Researcher: The binder covers a patch of loops and a short stretch of helix on a CoA-binding domain-containing protein from Bacteria candidate phyla.

The target's sequence: MSTLALIGASENPESLAFRLFTRLREGGFEVVPINPKYQTIAGAPCFASLSELKTTPEVVIFMVNPKLTLQILPQVVELKIKKVWFQPGTFDDEVLEFCKQNNLKVEHEKCLLIAPITTLETFIQGK

The starting minibinder, 74 residues long: DRLLAEAIIFLLMLMKAEDPDEKKQYIAVIEYLLSAIEARMESSGSSESERRIIRKIKRILEILKRELEEAENQ

Computed backbone of the complex, before any changes:
């Protein structure tokens, strides 16, 4: 069952988004890529939005600019997803304020391309 | 230093990138890494060569950021 959604996934193998997608899958996570630009990424089905998912992801990971992040966040709340992870460059004060107002669990001080992959497990399992 | 090595790798990938949105993502990750390296340097000390490499990475990054901003403003 998929447990992670990656917003801003890319099929370009030289991109950070592709590198993160691959790293998370190699780390044993089930990752659902979200990008309306693609139908598949690295052989996995890619979805246009969170609303297309059959199962609710445990964490939504953002790799898009802050404006697009803010546009997507209401859908996170609507789908009752409680945990969001912001990669560097994907959030601003308005994004963080939205998350606070909606009681979302937020990580925005770490990078999944750099930090040990167990950091994500800790975030998922912690309060 | 692993963080410094990764910062250099991402800088090389930034130089190869063509998509402006990908360039912005690389810049954000490199800036994250530089912040983490500087925090460690403050708490644990640093060599002169580490400081010189960091300054060089920052200068290259600043040039690339200006070029990206100029391209977007045209």
């Amino acid at each position: 069952m998929s447990t992670l959604a990656l917003i801003g996934a890319s099929e370009n193998p030289e991109s950070l988004a592709f590198r993160l997608f691959t790293r998370l899958r190699e780390g044993g996570f089930e990752v659902v890529p979200i990008n309306p630009k693609y139908q598949t990424i690295a052989g996995a089905p890619c979805f246009a939005s969170l609303s297309e998912l059959k199962t609710t992801p445990e964490v939504v990971i953002f790799m898009v600019n802050p404006k697009l992040t803010l546009q997507i966040l209401p859908q996170v709340v609507e789908l009752k997803i409680k945990k969001v992870w912001f990669q560097p460059g994907t959030f601003d004060d308005e994004v963080l304020e939205f998350c606070k107002q909606n009681n979302l669990k937020v990580e925005h001080e770490k990078c999944l391309l750099i930090a040990p992959i167990t950091t994500l497990e800790t975030f998922i399992q912690g309060k | 230093d692993r963080l410094l090595a990764e910062a250099i790798i991402f800088l090389l990938m930034l130089m190869k990138a063509e998509d402006p949105d990908e360039k912005k993502q690389y810049i954000a990750v490199i800036e994250y890494l530089l912040s983490a390296i500087e925090a460690r340097m403050e708490s644990s000390g640093s060599s002169e060569s580490e400081r010189r490499i960091i300054r060089k990475i920052k200068r290259i990054l600043e040039i690339l950021k200006r070029e990206l901003e100029e391209a977007e403003n045209q």

How do they meet?

Modeller: The binder's second helix runs past the target's Asn12, Leu16, Met63, Pro88, Cys111 and Ile114, while its first helix reaches Leu16, Arg19 and Ile114. Every structure and outcome here is computed, not measured. We compare each candidate with the reference, the best design up to that point.

Researcher: The E22F, V29N candidate binds about as well as the starting design. True or false?

Modeller: False; predicted binding is far worse. Binder Glu22 hydrogen-bonds to target Asn12, and Val29 rests against target Leu16 and Cys111. The candidate has no reliable placement, but losing a hydrogen bond and putting an amide in a greasy spot could both hurt.

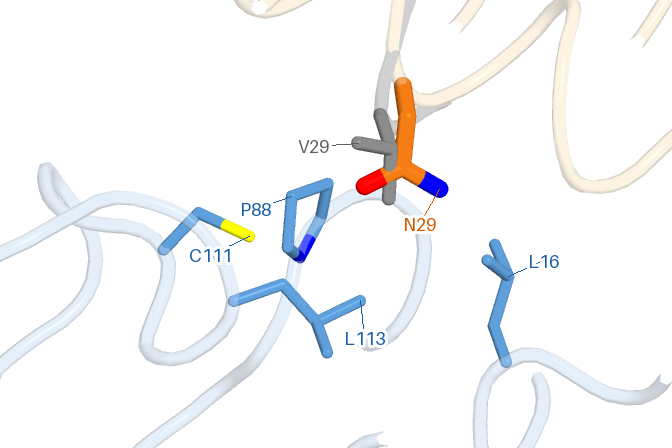
V29N near target Leu16 and Cys111, with the old side chain gray, the new one orange and target residues blue. These views use one predicted model apiece and draw its polar contacts as dashes; a bond that most other predictions lack is treated as absent in the text.

Researcher: How do A28L and V29I compare with the reference?

Modeller: They probably underperform it. Binder Ala28 sits against target Pro88, next to Val29. Both mutations add hydrophobic bulk, so crowding is plausible, though the binding mode is too uncertain to show it.

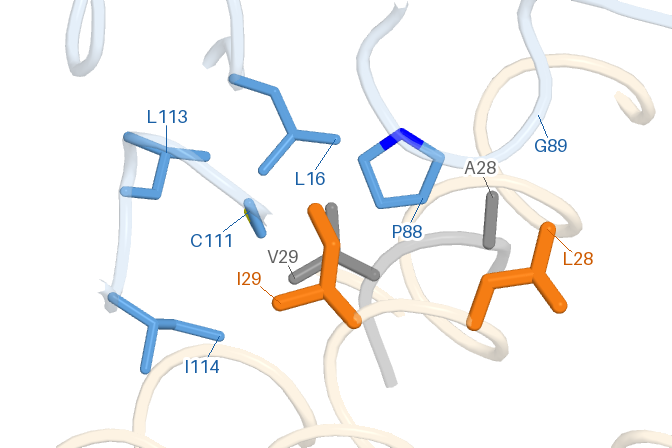
A28L and V29I near target Leu16, Pro88 and Cys111.

Researcher: I only have budget for better binders. Do Y26F and L33I qualify?

Modeller: They do; predicted binding rises sharply, and this becomes the reference. Binder Phe26 gives up tyrosine's hydrogen bond to the backbone of target Glu14 but stays on Leu16, while Ile33 keeps the contact with target Ile114. Binder Val29 trades Leu16 for Pro88, Asp21 gains a hydrogen bond to target Asn65, and Glu22 loses its bond to Asn12. The helix may be seated better, but neither mutation can claim the credit alone.

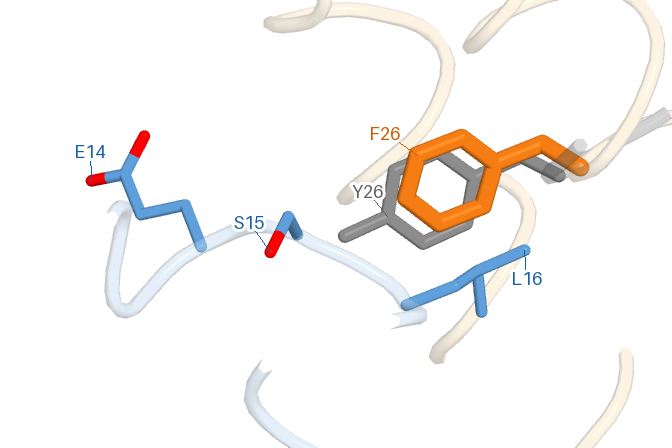
Y26F beside target Glu14, Ser15 and Leu16.

Researcher: Q25F with Y32E leaves binding about the same. True?

Modeller: False; it is predicted to be far weaker, with no dependable pose. Phenylalanine cannot make binder Gln25's hydrogen bond to the backbone of target Met63. Glutamate replaces the Tyr32 ring, which covers target Pro88, Lys110, Cys111 and Ile114, with a charge that probably suits this largely nonpolar patch poorly.

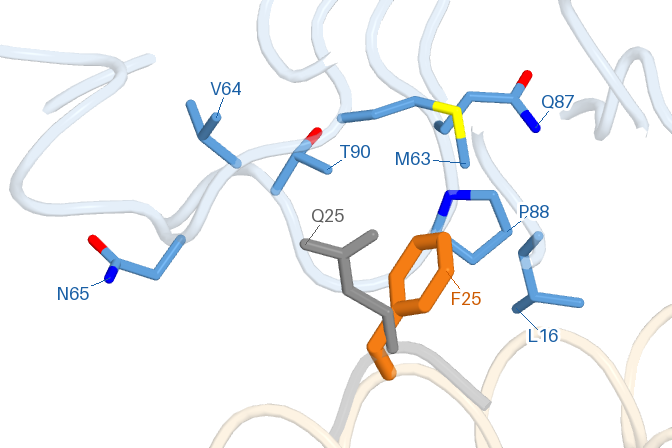
Q25F near target Met63, Asn65 and Pro88.

Researcher: What is your assessment of K16R with Y32H?

Modeller: It probably outperforms the reference, and both mutations carry forward. Binder Arg16 keeps lysine's salt bridge with target Glu14. The smaller His32 ring releases target Ile114 but retains Pro88, Lys110 and Cys111. Binder Leu3 now reaches Ile114, and Val29 adds target Leu16 and Leu113, though Glu22 slips from Ser15. Closer nesting around Val29 may explain the gain.

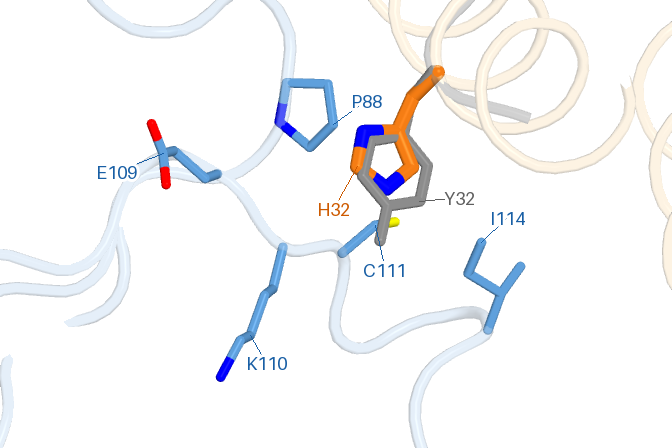
Y32H beside target Pro88, Lys110, Cys111 and Ile114.

Researcher: Do R16Q and D21G earn a place in the budget?

Modeller: No; predicted binding is flat, so the reference stays. The binder loses its salt bridge to target Glu14 and a faint contact with Asn65. Meanwhile its Glu22 regains target Asn12 and Ser15, and its Met13 meets Arg19. Either those compensate or the salt bridge contributes little.

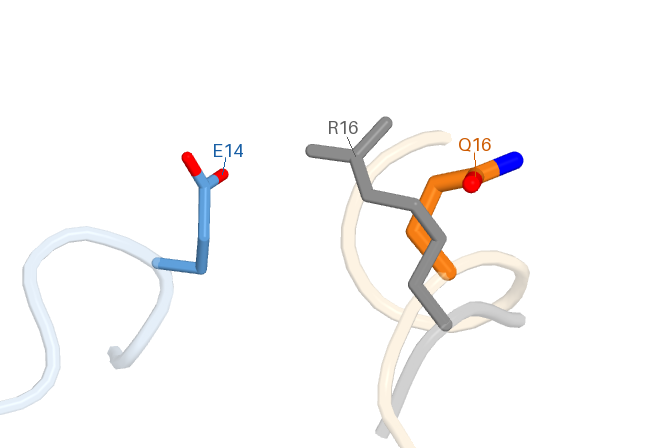
R16Q near target Glu14.

Researcher: Suppose I claim that A28P with V29M matches the reference.

Modeller: The prediction disagrees: it binds far worse. Binder Met29 touches the same target residues as valine, and Pro28 adds Gly89 to Pro88, so the contacts don't explain the drop. Proline lacks the backbone hydrogen a helix needs and may strain it.

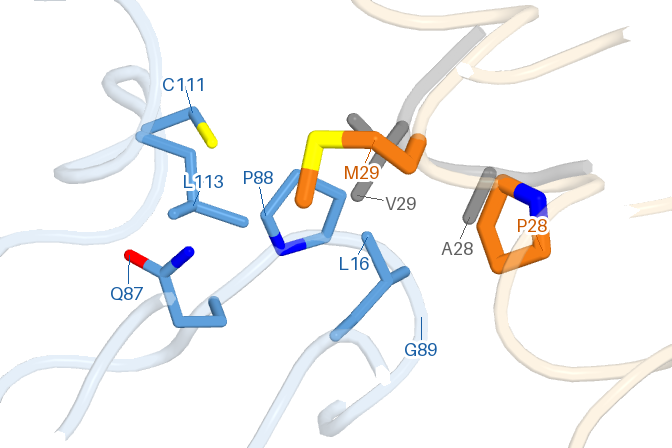
A28P and V29M near target Leu16, Pro88, Gly89 and Cys111.

Researcher: Evaluate D21E with E22D.

Modeller: This candidate probably beats the reference, and it takes over. Binder Glu22 only grazes target Asn12 and Ser15, whereas the shorter Asp22 hydrogen-bonds to Asn12. Position 21 still just brushes target Asn65, and binder Leu3 eases off Ile114. The new bond is a plausible cause, although the mutations come together.

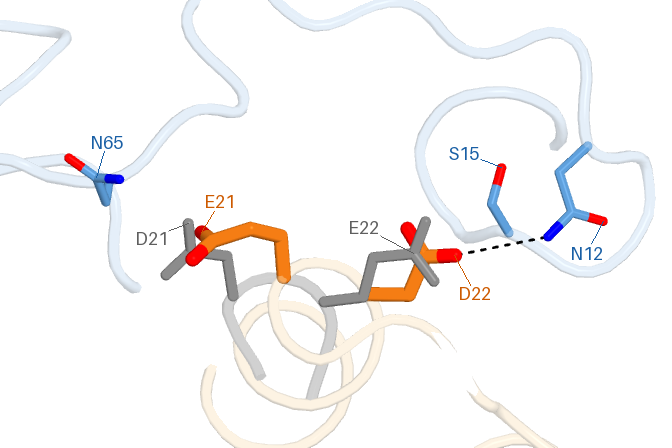
D21E and E22D near target Asn12, Ser15 and Asn65.

Researcher: Are I9E and Q25S worth funding as an improvement?

Modeller: No; computed binding is about level. Binder Glu9 forms a salt bridge with target Arg19, where isoleucine has no lasting contact. Ser25 loses the hydrogen bond to the Met63 backbone and only skims target Leu16 and Met63. A gain and a loss might cancel, or both might be minor.

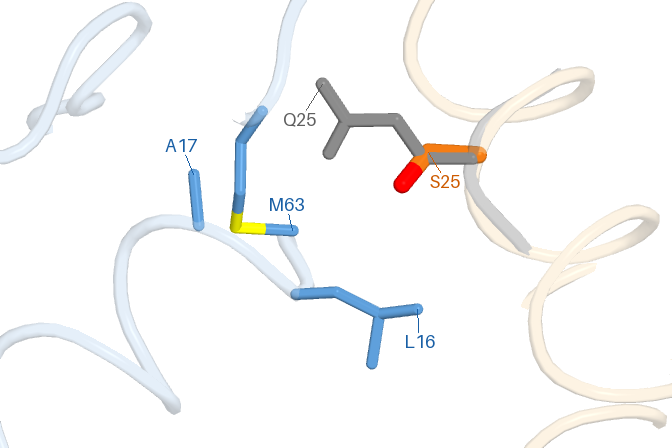
Q25S near target Leu16, Ala17 and Met63.

Researcher: I9E with A17S binds about as well as the reference. True or false?

Modeller: True, as predicted, and the reference stands. Binder loop position 17 makes no consistent contact either way, and Glu9 again pairs with target Arg19. Since Gln25 is intact here, this suggests that the salt bridge adds little, and that Q25S costs little too.

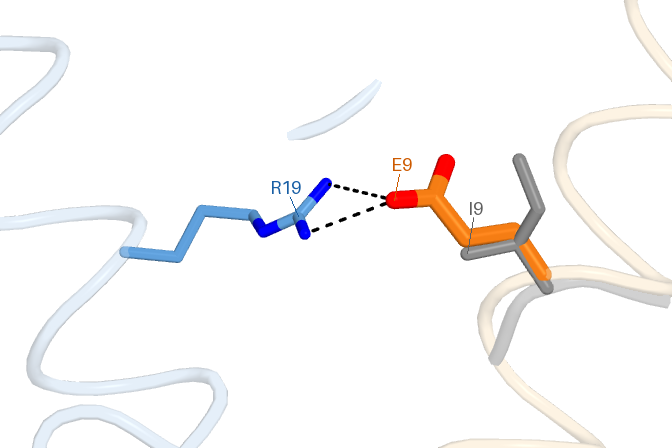
I9E beside target Arg19.

Researcher: How does F10W with A28S fare?

Modeller: It probably falls far short. Binder Trp10 keeps target Leu16 and Arg19 and adds Leu113, while Ser28 stays on Pro88. However, binder Val29 loses Pro88, and the Arg16 salt bridge breaks. The larger ring may displace the binder, or serine's hydroxyl may sit poorly against proline.

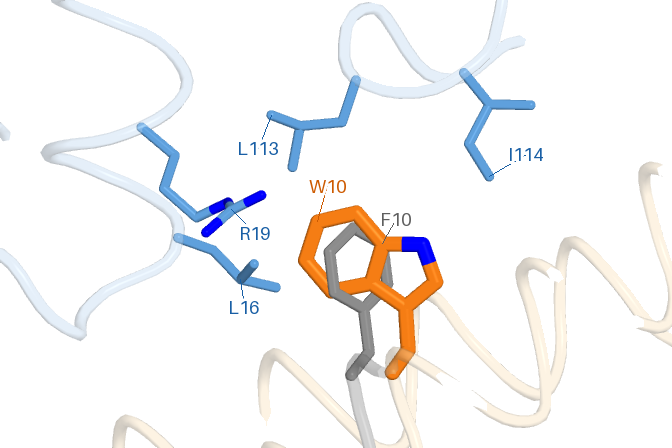
F10W near target Leu16, Arg19 and Leu113.

Researcher: Would Q25W with V29Y make the cut?

Modeller: No; expected binding drops steeply, and no trustworthy pose emerges. Large rings replace binder Gln25, by the Met63 backbone, and Val29, nestled among target Leu16, Pro88, Cys111 and Leu113. There is probably too little room for them.

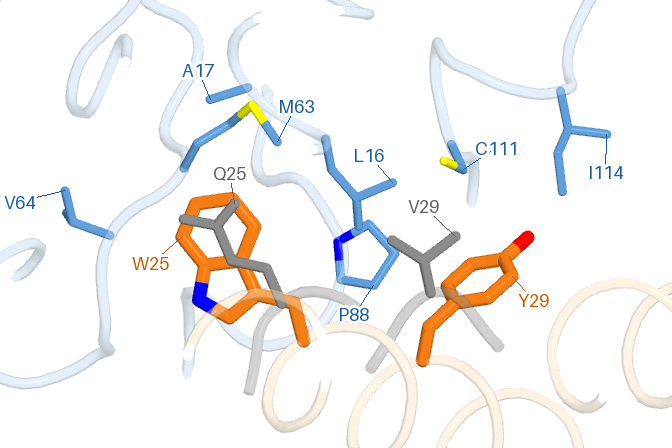
Q25W and V29Y near target Leu16, Met63, Pro88 and Cys111.

Researcher: D22N with V29I is equivalent to the reference. Is that true?

Modeller: No; modelled binding is far worse. Binder Asn22 touches target Ser15 instead of bonding to Asn12, and Ile29 loses Pro88. In the binder's first helix, Phe10 leaves target Arg19 and Arg16 leaves Glu14. Even these conservative mutations seem to shift the whole fit.

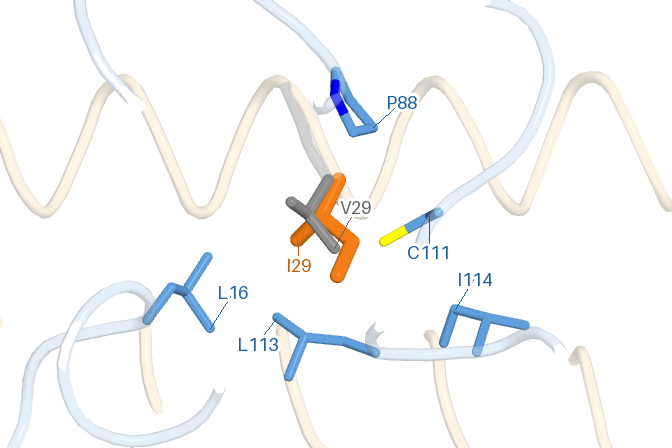
V29I among target Leu16, Pro88, Cys111 and Leu113.

Researcher: Weigh E6R with F26W against the reference.

Modeller: It probably underperforms. Binder Glu6 hardly reaches target Ile114, while Arg6 lies against it and hydrogen-bonds to the Leu113 backbone. Trp26 stays on target Leu16, but binder Phe10 loses both Leu16 and Arg19, which may outweigh the new bond.

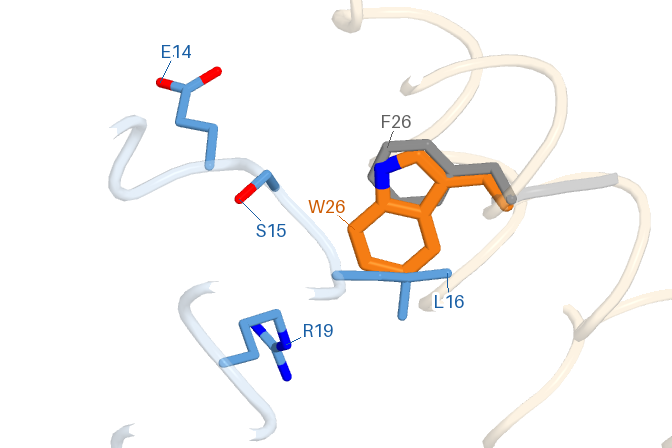
F26W beside target Glu14, Leu16 and Arg19.

Researcher: Do L3F and A28V qualify for my budget?

Modeller: They don't; predicted binding goes down. Binder Phe3 firms up a marginal contact with target Ile114, Val28 adds Gly89 to Pro88, and Phe10 gains Leu113. Yet binder Val29 loses Pro88, perhaps because its bulkier neighbour props the helix away.

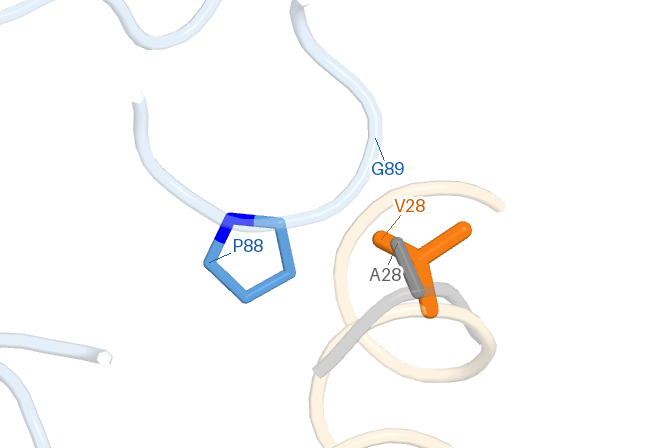
A28V beside target Pro88 and Gly89.

Researcher: F10Y with Q25Y binds about like the reference. True or false?

Modeller: False; it is predicted to bind far worse and cannot be placed with confidence. Tyr10 adds a hydroxyl where the binder meets target Leu16 and Arg19, and Tyr25 puts a ring where glutamine bonds to the Met63 backbone. Either could be responsible.

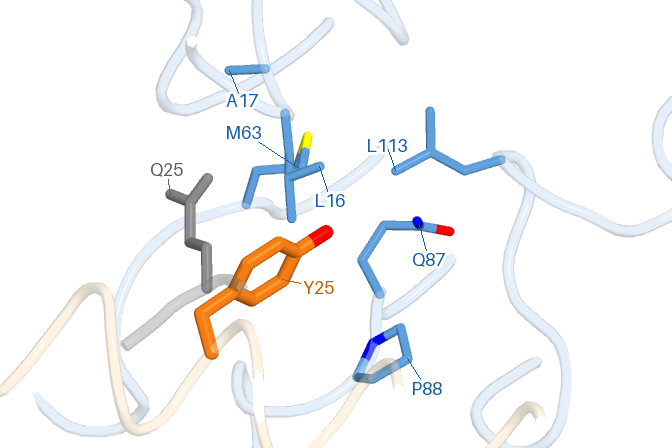
Q25Y near target Leu16, Met63 and Pro88.

Researcher: Which design comes out best overall?

Modeller: The one carrying K16R, D21E, E22D, Y26F, Y32H and L33I. It has a confidently modelled interface and is predicted to bind far better than the start.

Its sequence: DRLLAEAIIFLLMLMRAEDPEDKKQFIAVIEHILSAIEARMESSGSSESERRIIRKIKRILEILKRELEEAENQ

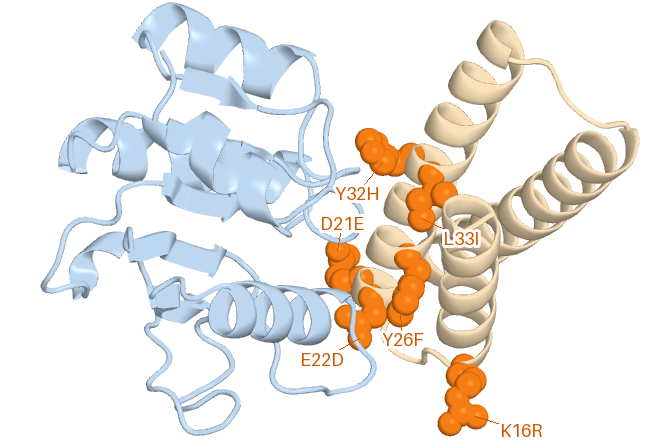
The whole final complex, with the target pale blue, the binder pale orange and side chains that differ from the start as orange spheres.

Researcher: What does this target want from a binder?

Modeller: The predictions favor a compact hydrophobic centre on the binder's second helix: Ala28 against target Pro88, and Val29 among Leu16, Pro88, Cys111 and Leu113. Around it they favor binder Phe10 and Phe26 on target Leu16, a modest ring such as His32 over Pro88, Lys110 and Cys111, and Ile33 on Ile114.

At the polar edge, they favor binder Asp22 bonding to target Asn12 and Gln25 reaching the Met63 backbone, though serine seems tolerated at 25. Salt bridges to target Glu14 and Arg19 look less decisive.

They argue against aromatics at binder position 25, bigger rings at 10 or 26, an acid at 32, and replacing Ala28 or Val29. Those mutations all come in pairs, so individual blame is uncertain. Still, extra contacts repeatedly fail to improve predicted binding when the central fit is disturbed.